# Substitutions in a minibinder against a PRC-barrel domain protein

A strand-borne phenylalanine, set among aliphatic side chains, distinguished the site on the target, a PRC-barrel domain-containing protein from Alphaproteobacteria. All structures and binding outcomes described here were computed rather than measured.

Target sequence: MDSIDSEGCDEDWDQDLADDLIGSSLLVGLTYVDPEGALLGRRQVFGIVETVDAEAGIVIRTGDGHAPFTVAPLLDAIEVGEPGLYQLADQDRVVENPDFTALFTVTRPRRN

Starting 73-residue minibinder: PPRYLLRYQEAILEMLRPYNRYYNEDYEPYVYLLRKERDRNGNLKIYLEVVYYDKDGDPDYEYFTITIPPRRR

Folding the sequences together gives this model.
Amino acid sequence: MDSIDSEGCDEDWDQDLADDLIGSSLLVGLTYVDPEGALLGRRQVFGIVETVDAEAGIVIRTGDGHAPFTVAPLLDAIEVGEPGLYQLADQDRVVENPDFTALFTVTRPRRN
Amino acid sequence: PPRYLLRYQEAILEMLRPYNRYYNEDYEPYVYLLRKERDRNGNLKIYLEVVYYDKDGDPDYEYFTITIPPRRR
């Protein structure tokens, strides 16, 4: 087997974007579905990005007294936020003009 | 192809938290990347294996997919 330890699985890492994220606002949307795609729930997190690390993830400080939220550093999901007001459906909170957004769908395994 | 132990597995586990089915508090889960692929609609699909060890050291496995939609144009 050829060695693969010289090339990690983060070959697509965008350090310029990672640098831009630090100090920016980020709105994360997580959609949870079953294997057939039926909606199980949603989770929304908004805050200021404190760190971006390919090993530890993206740490978001929400400012609402909760511990920081960590999301996987899947930078392909990061998009520039569209201007506007965003009502967080799972919170009594309105977010204005997030700098960035990230959307994920999480599919659980089939249960027998 | 080899599976990769993800260096950001705690971040992944936080994203998977609503599905938390850990048998109990016996042991630490491990998250492996199985593959990444982009489907015909441009969605990036990330296939994950989560390995849980019970108190006897026996593994149990769960498989998740994280999907990232294609970039807006």
């Amino acid at each position: 087997m050829d060695s693969i330890d010289s090339e990690g699985c983060d070959e697509d890492w965008d350090q310029d974007l990672a640098d831009d994220l630090i100090g920016s606002s980020l709105l994360v949307g997580l959609t949870y579905v079953d294997p057939e795609g039926a909606l199980l729930g949603r989770r929304q997190v908004f805050g200021i990005v404190e760190t971006v690390d390919a090993e530890a993830g993206i740490v978001i400080r929400t400012g609402d007294g909760h511990a920081p939220f960590t999301v996987a550093p899947l930078l392909d999901a990061i998009e520039v936020g569209e201007p506007g007001l965003y009502q967080l459906a799972d919170q009594d909170r309105v977010v204005e003009n997030p700098d960035f957004t990230a959307l994920f769908t999480v599919t659980r395994p089939r249960r027998n | 192809p080899p599976r990769y132990l993800l260096r950001y597995q705690e971040a992944i586990l936080e994203m998977l938290r609503p599905y938390n089915r850990y048998y109990n508090e016996d042991y630490e889960p491990y998250v492996y990347l199985l593959r990444k692929e982009r489907d015909r609609n441009g969605n990036l699909k990330i296939y994950l294996e989560v390995v849980y060890y019970d108190k006897d050291g026996d593994p149990d496995y769960e498989y998740f997919t994280i999907t990232i939609p294609p970039r807006r144009r």

The binder approached that residue, target Phe104, with its first helix and third strand. Each step altered the incumbent, meaning the best design so far, and substitutions were carried forward only where stated. Substituted positions always belong to the binder.

## 1. Position 8

With lysine in place of Tyr8, predicted binding was enhanced, and the substitution was kept. The loop tyrosine had rested against target Ala72, Pro73 and Leu74 and shared a backbone hydrogen bond with Glu55. Lysine simply lay against target Glu55, where its positive charge may have been welcome, although binder Arg7 lost its salt bridge there.

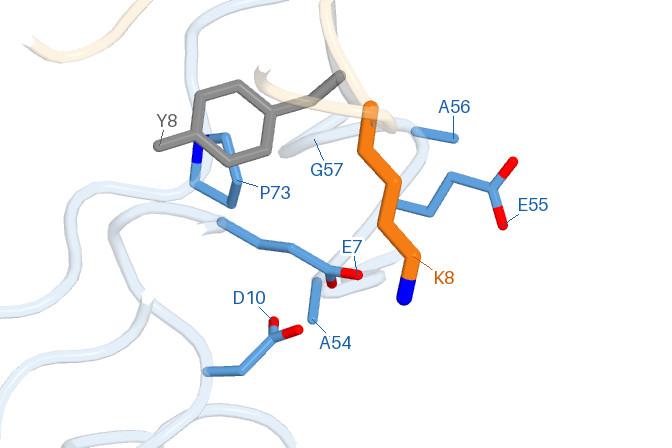
Lysine (orange) in place of Tyr8 (gray), with target residues including Glu55 and Pro73 in blue. The close-ups each come from a single predicted structure, whose polar contacts are dashed; the text counts only contacts that most of the models share.

## 2. Position 33

Consider isoleucine in place of Leu33, which tended to leave predicted binding alone. This first-strand leucine had only grazed target Asp5 and Gly8, and isoleucine made no lasting contact, so little seemed at stake.

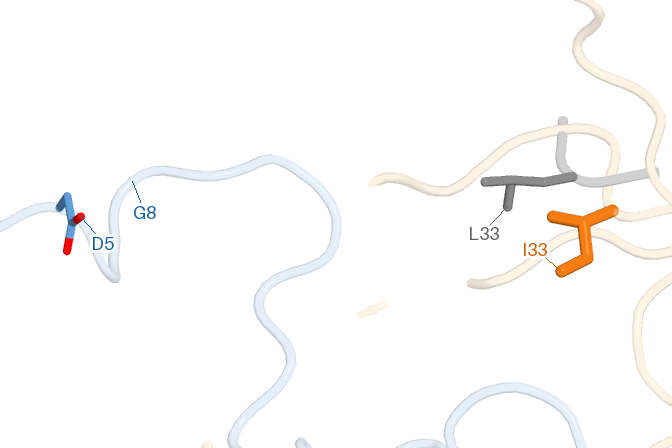
Isoleucine in place of Leu33, with target Asp5 and Gly8.

## 3. Positions 14 and 68

Relative to the incumbent, aspartate in place of Glu14 with threonine in place of Ile68 seemed to disfavor the modelled complex. The pose shifted, and the helical aspartate gained hydrogen bonds to target Thr70. On the third strand, threonine kept target Ala77 but lost Leu74 and Phe104, a hydrophobic loss that may have outweighed the new bonds.

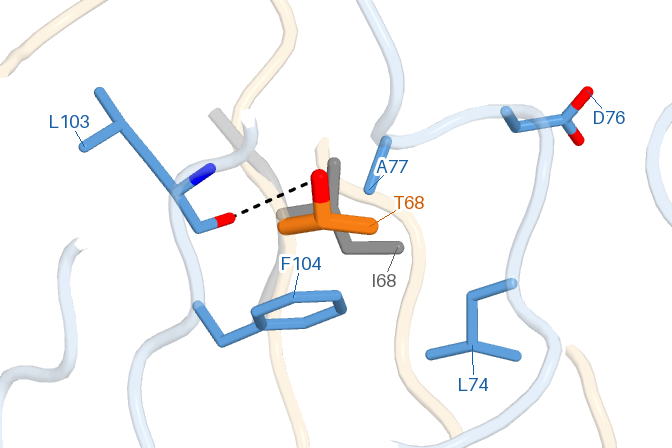
Threonine in place of Ile68, with target Leu74, Ala77 and Phe104.

## 4. Positions 15 and 33

Following introduction of leucine in place of Met15 and phenylalanine in place of Leu33, predicted binding was greatly reduced. Methionine had reached from the helix to target Leu30, Val71, Ala72 and Phe104; the shorter, branched leucine reached only Leu30 among these. Binder Phe33 found no steady partner, making position 15 the likelier cause.

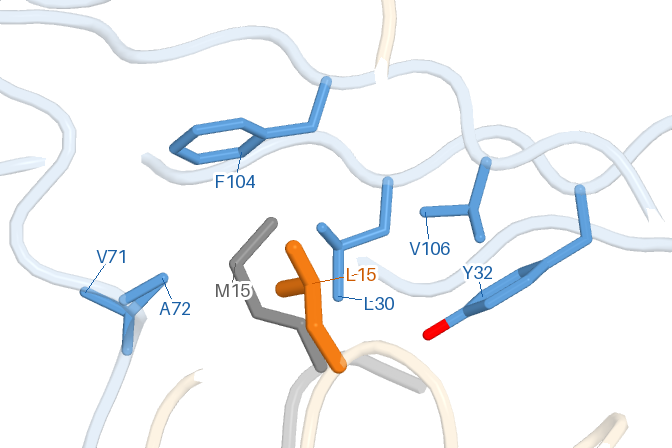
Leucine in place of Met15, with target Leu30, Val71, Ala72 and Phe104.

## 5. Positions 19, 66 and 71

Consider threonine in place of Tyr19, arginine in place of Ile66 and lysine in place of Arg71, which together worsened predicted binding severely. No reliable arrangement of the complex emerged, so new contacts could not be read. Plausible costs were removing a ring from target Tyr32 and Leu40, and putting charge where isoleucine had met target Leu74 and Phe104.

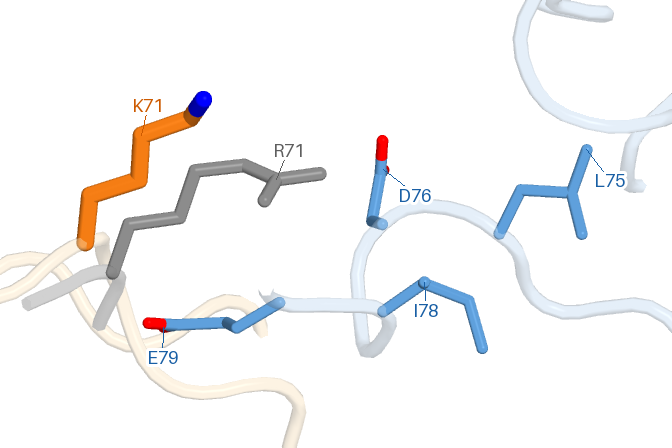
Lysine in place of Arg71, overlaid on the earlier design's pose, with target Asp76 and Glu79.

## 6. Position 68

Against the incumbent, valine in place of Ile68 seemed to leave modelled complex formation unaffected. Valine retained target Leu74, Ala77 and Phe104. Its contrast with the similarly sized threonine suggested that nonpolar character mattered more here than length.

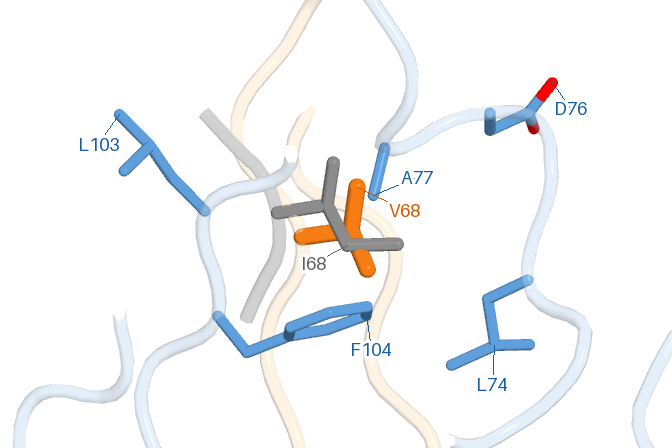
Valine in place of Ile68, with target Leu74, Ala77 and Phe104.

## 7. Position 67

With serine in place of Thr67, predicted binding was essentially unaltered. Both residues paired with target Thr105 through the backbone, an interaction that apparently did not need threonine's methyl group.

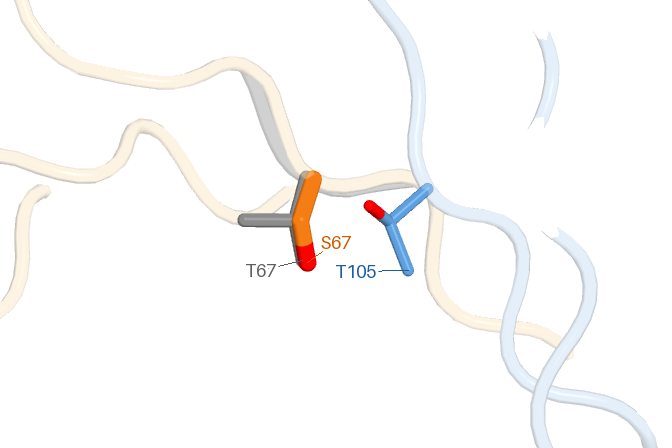
Serine in place of Thr67, with target Thr105.

## 8. Positions 44 and 71

Consider aspartate in place of Leu44 and leucine in place of Arg71, which tended to worsen predicted binding. On the second strand, packing against target Asp76 gave way to a probably repulsive pairing of negative charges. Binder Leu71 also lacked arginine's hydrogen bonds to the target backbone at Leu75, Asp76 and Ile78; the two effects were not separated.

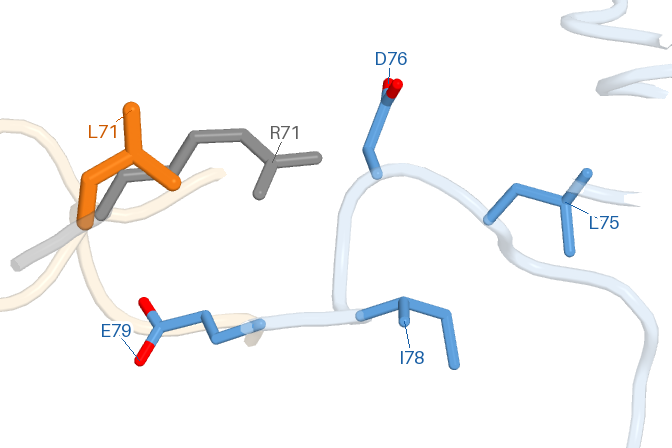
Leucine in place of Arg71, with target Leu75, Asp76, Ile78 and Glu79.

## 9. Position 15

Relative to the incumbent, glycine in place of Met15 strongly disfavored the modelled complex. The backbone hydrogen bond to target Tyr32 survived, but packing with Leu30, Val71, Ala72 and Phe104 vanished. This lone substitution implicated methionine as a hydrophobic anchor, though glycine may also have loosened the helix.

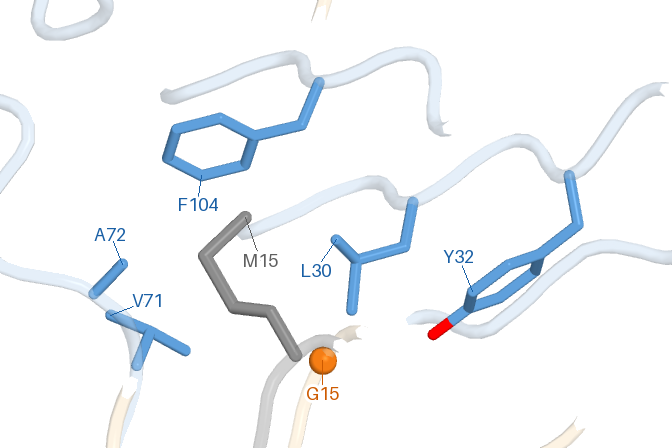
Glycine in place of Met15, with target Leu30, Tyr32 and Phe104.

## 10. Positions 19, 62 and 70

Following introduction of arginine in place of Tyr19, aspartate in place of Glu62 and valine in place of Pro70, predicted binding was reduced. Arginine gave up tyrosine's packing with target Tyr32, Leu40 and Arg108 and sat near the like-charged Arg111. The shorter aspartate lost the salt bridge to target Arg111. Either could have contributed, whereas position 70 had scarcely met the target.

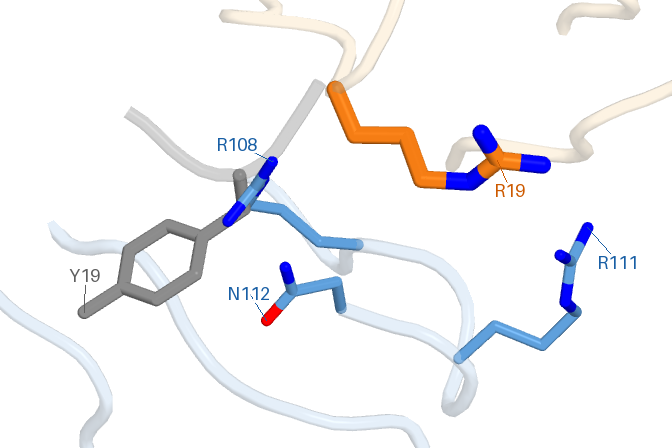
Arginine in place of Tyr19, the old binder overlaid on the new pose, with target Arg108, Arg111 and Asn112.

## 11. Position 71

Consider lysine in place of Arg71, which tended to leave predicted binding unchanged. Lysine preserved hydrogen bonds to the target backbone at Asp76 and Ile78, losing that to Leu75. The setback in step 5 therefore probably arose from the other substitutions.

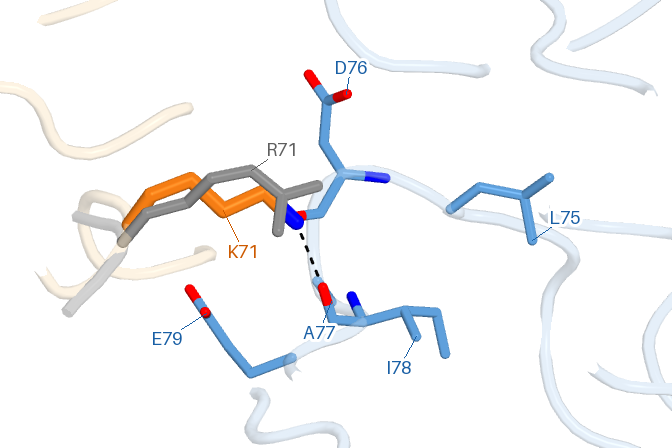
Lysine in place of Arg71, with target Leu75, Asp76 and Ile78.

## 12. Positions 7, 67 and 72

Compared with the incumbent, lysine in place of Arg7, aspartate in place of Thr67 and tyrosine in place of Arg72 seemed to disfavor the modelled complex. Lysine only brushed target Glu55, and tyrosine lost a backbone hydrogen bond to target Glu79. Aspartate generally suits strands poorly, yet it stayed paired with target Thr105, leaving the cause uncertain.

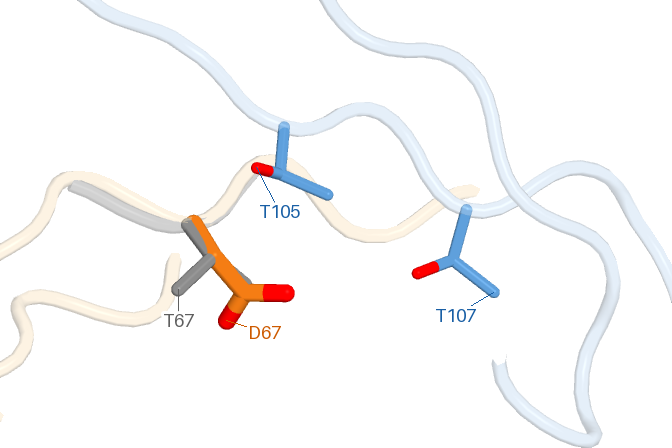
Aspartate in place of Thr67, with target Thr105 and Thr107.

## 13. Positions 10 and 11

With lysine in place of Glu10 and serine in place of Ala11, predicted binding was enhanced, and both helix substitutions were carried forward. Serine lay against target Thr70 and Val71, whereas alanine had met Ala72. Lysine had no steady partner, although the charge reversal may have suited this acidic target. Neither was tested alone.

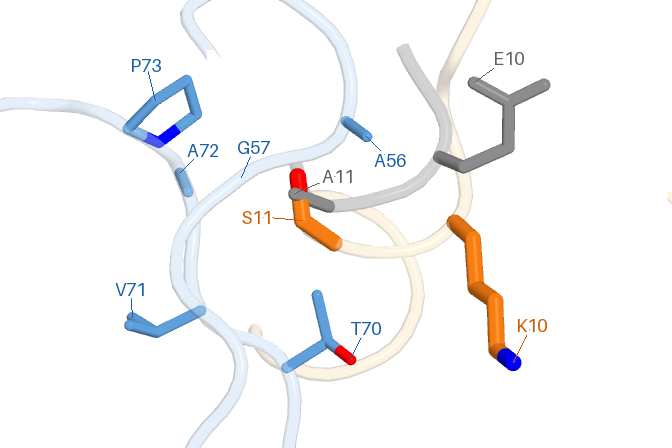
Serine in place of Ala11 and lysine in place of Glu10, with target Thr70, Val71 and Ala72.

## 14. Positions 14, 19 and 66

Consider tyrosine in place of Glu14, arginine in place of Tyr19 and valine in place of Ile66, which sharply worsened predicted binding. Position 14 lost its backbone hydrogen bond to target Arg43, arginine abandoned target Tyr32, Leu40 and Arg108, and valine only skimmed target Phe104. The recurring loss of binder Tyr19 in weaker predictions suggested, without proving, that its ring mattered.

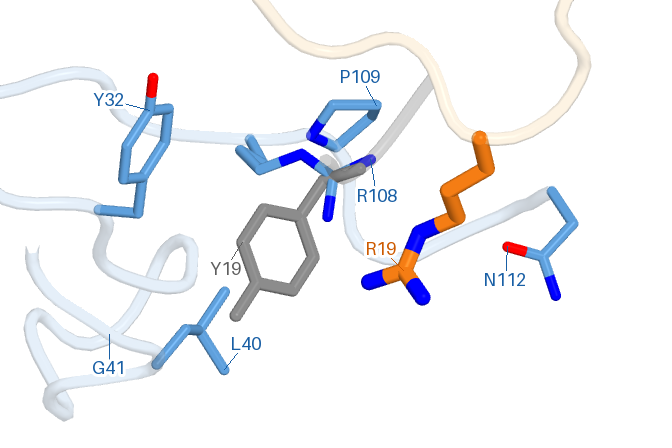
Arginine in place of Tyr19, with target Tyr32, Leu40 and Arg108.

## 15. Positions 20, 58 and 59

Relative to the incumbent, leucine in place of Asn20, asparagine in place of Asp58 and alanine in place of Pro59 seemed to favor the modelled complex, and all were kept. None steadily touched the target before or after. Binder Lys36 newly met target Gly8, but the contacts did not clearly explain the gain.

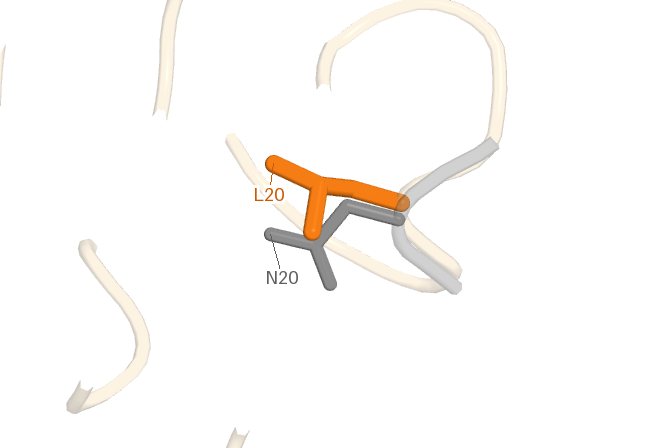
Leucine in place of Asn20, with no target residue near enough to draw.

## 16. Positions 64, 70 and 71

Following introduction of glutamate in place of Phe64, histidine in place of Pro70 and valine in place of Arg71, predicted binding was greatly reduced. Phenylalanine had covered target Arg108 and Pro109; glutamate kept only Pro109, despite its complementary charge. Histidine and valine made no lasting contacts. Losing the ring was a plausible cost, though not an isolated one.

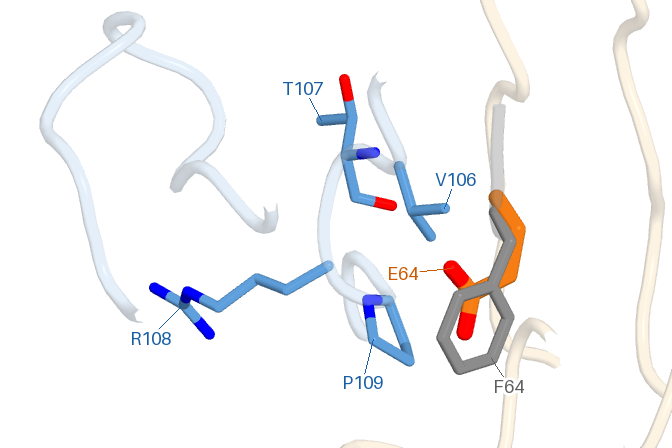
Glutamate in place of Phe64, with target Arg108 and Pro109.

## 17. Positions 62 and 65

Consider histidine in place of both Glu62 and Thr65, which made predicted binding much worse. Binder His65 kept its backbone pairing with target Thr107 and added packing and a hydrogen bond there. Binder His62, however, lost the salt bridge to target Arg111, as did aspartate earlier, and binder Tyr19 lost its bond to that arginine. Releasing it may have been the larger effect.

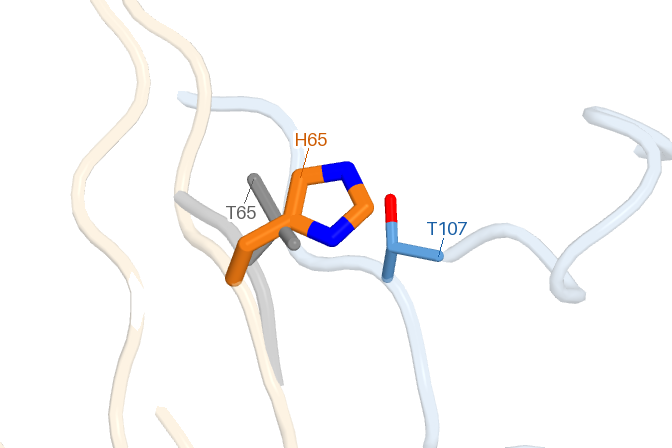
Histidine in place of Thr65, with target Thr107.

## 18. Positions 8 and 44

Against the incumbent, glutamine in place of Lys8 with phenylalanine in place of Leu44 seemed to leave modelled complex formation unaffected. Glutamine stayed against target Glu55 and bonded to the Ala54 backbone, while phenylalanine lost target Asp76. Binder Arg7 regained its salt bridge to target Glu55, so gains and losses may have cancelled.

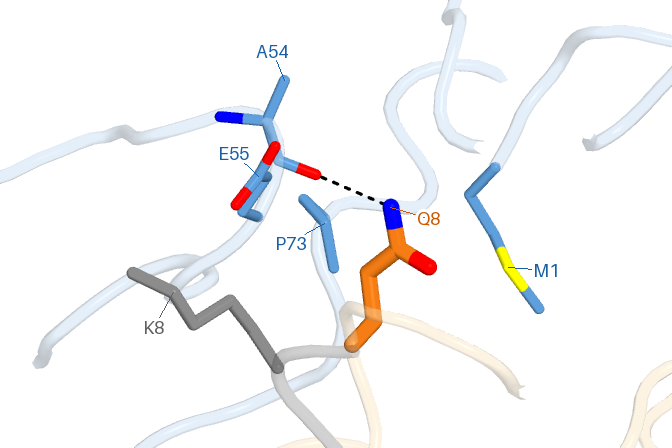
Glutamine in place of Lys8, the old binder overlaid on the new pose, with target Ala54, Glu55 and Pro73.

## 19. Positions 7 and 71

With histidine in place of Arg7 and glutamate in place of Arg71, predicted binding was essentially unaltered. Position 7 had been marginal. Glutamate lost arginine's hydrogen bonds to target Leu75 and Ile78, suggesting that these were dispensable and that the setbacks in steps 8 and 16 owed more to other positions.

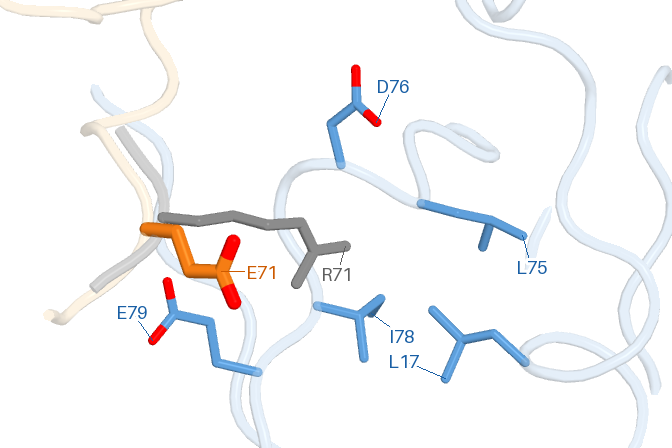
Glutamate in place of Arg71, with target Leu75, Asp76, Ile78 and Glu79.

## The resulting design and the target's preferences

The design from step 15 was the overall best, with a confidently modelled interface and far better predicted binding than the start. It carried the new residues Lys8, Lys10, Ser11, Leu20, Asn58 and Ala59.

Final sequence: PPRYLLRKQKSILEMLRPYLRYYNEDYEPYVYLLRKERDRNGNLKIYLEVVYYDKDGNADYEYFTITIPPRRR

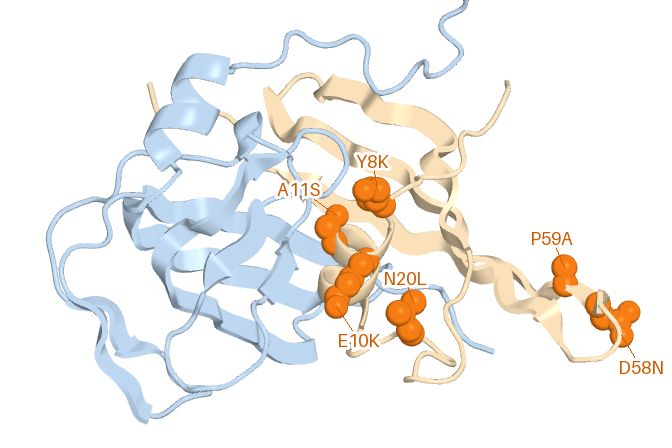
The final complex, with the target pale blue, the binder pale orange and side chains differing from the start as orange spheres.

The predictions most clearly favored a long, flexible hydrophobe at binder position 15, where methionine spanned target Leu30, Val71, Ala72 and Phe104. They also favored a third strand paired with target Thr105 and Thr107, presenting nonpolar residues at 66 and 68 to target Phe104. Combined substitutions pointed, less directly, to aromatic rings at binder 19 and 64 around target Tyr32 and Arg108, and to glutamate at 62 for target Arg111.

At the binder's periphery, the predictions preferred lysine to tyrosine at 8, accepted glutamine there, and favored Lys10 with Ser11, while position 71 tolerated either charge. They disfavored shortening Met15, and went against designs that put polar groups at 66 or 68, removed either aromatic ring, or set like charges beside target Asp76 or Arg111.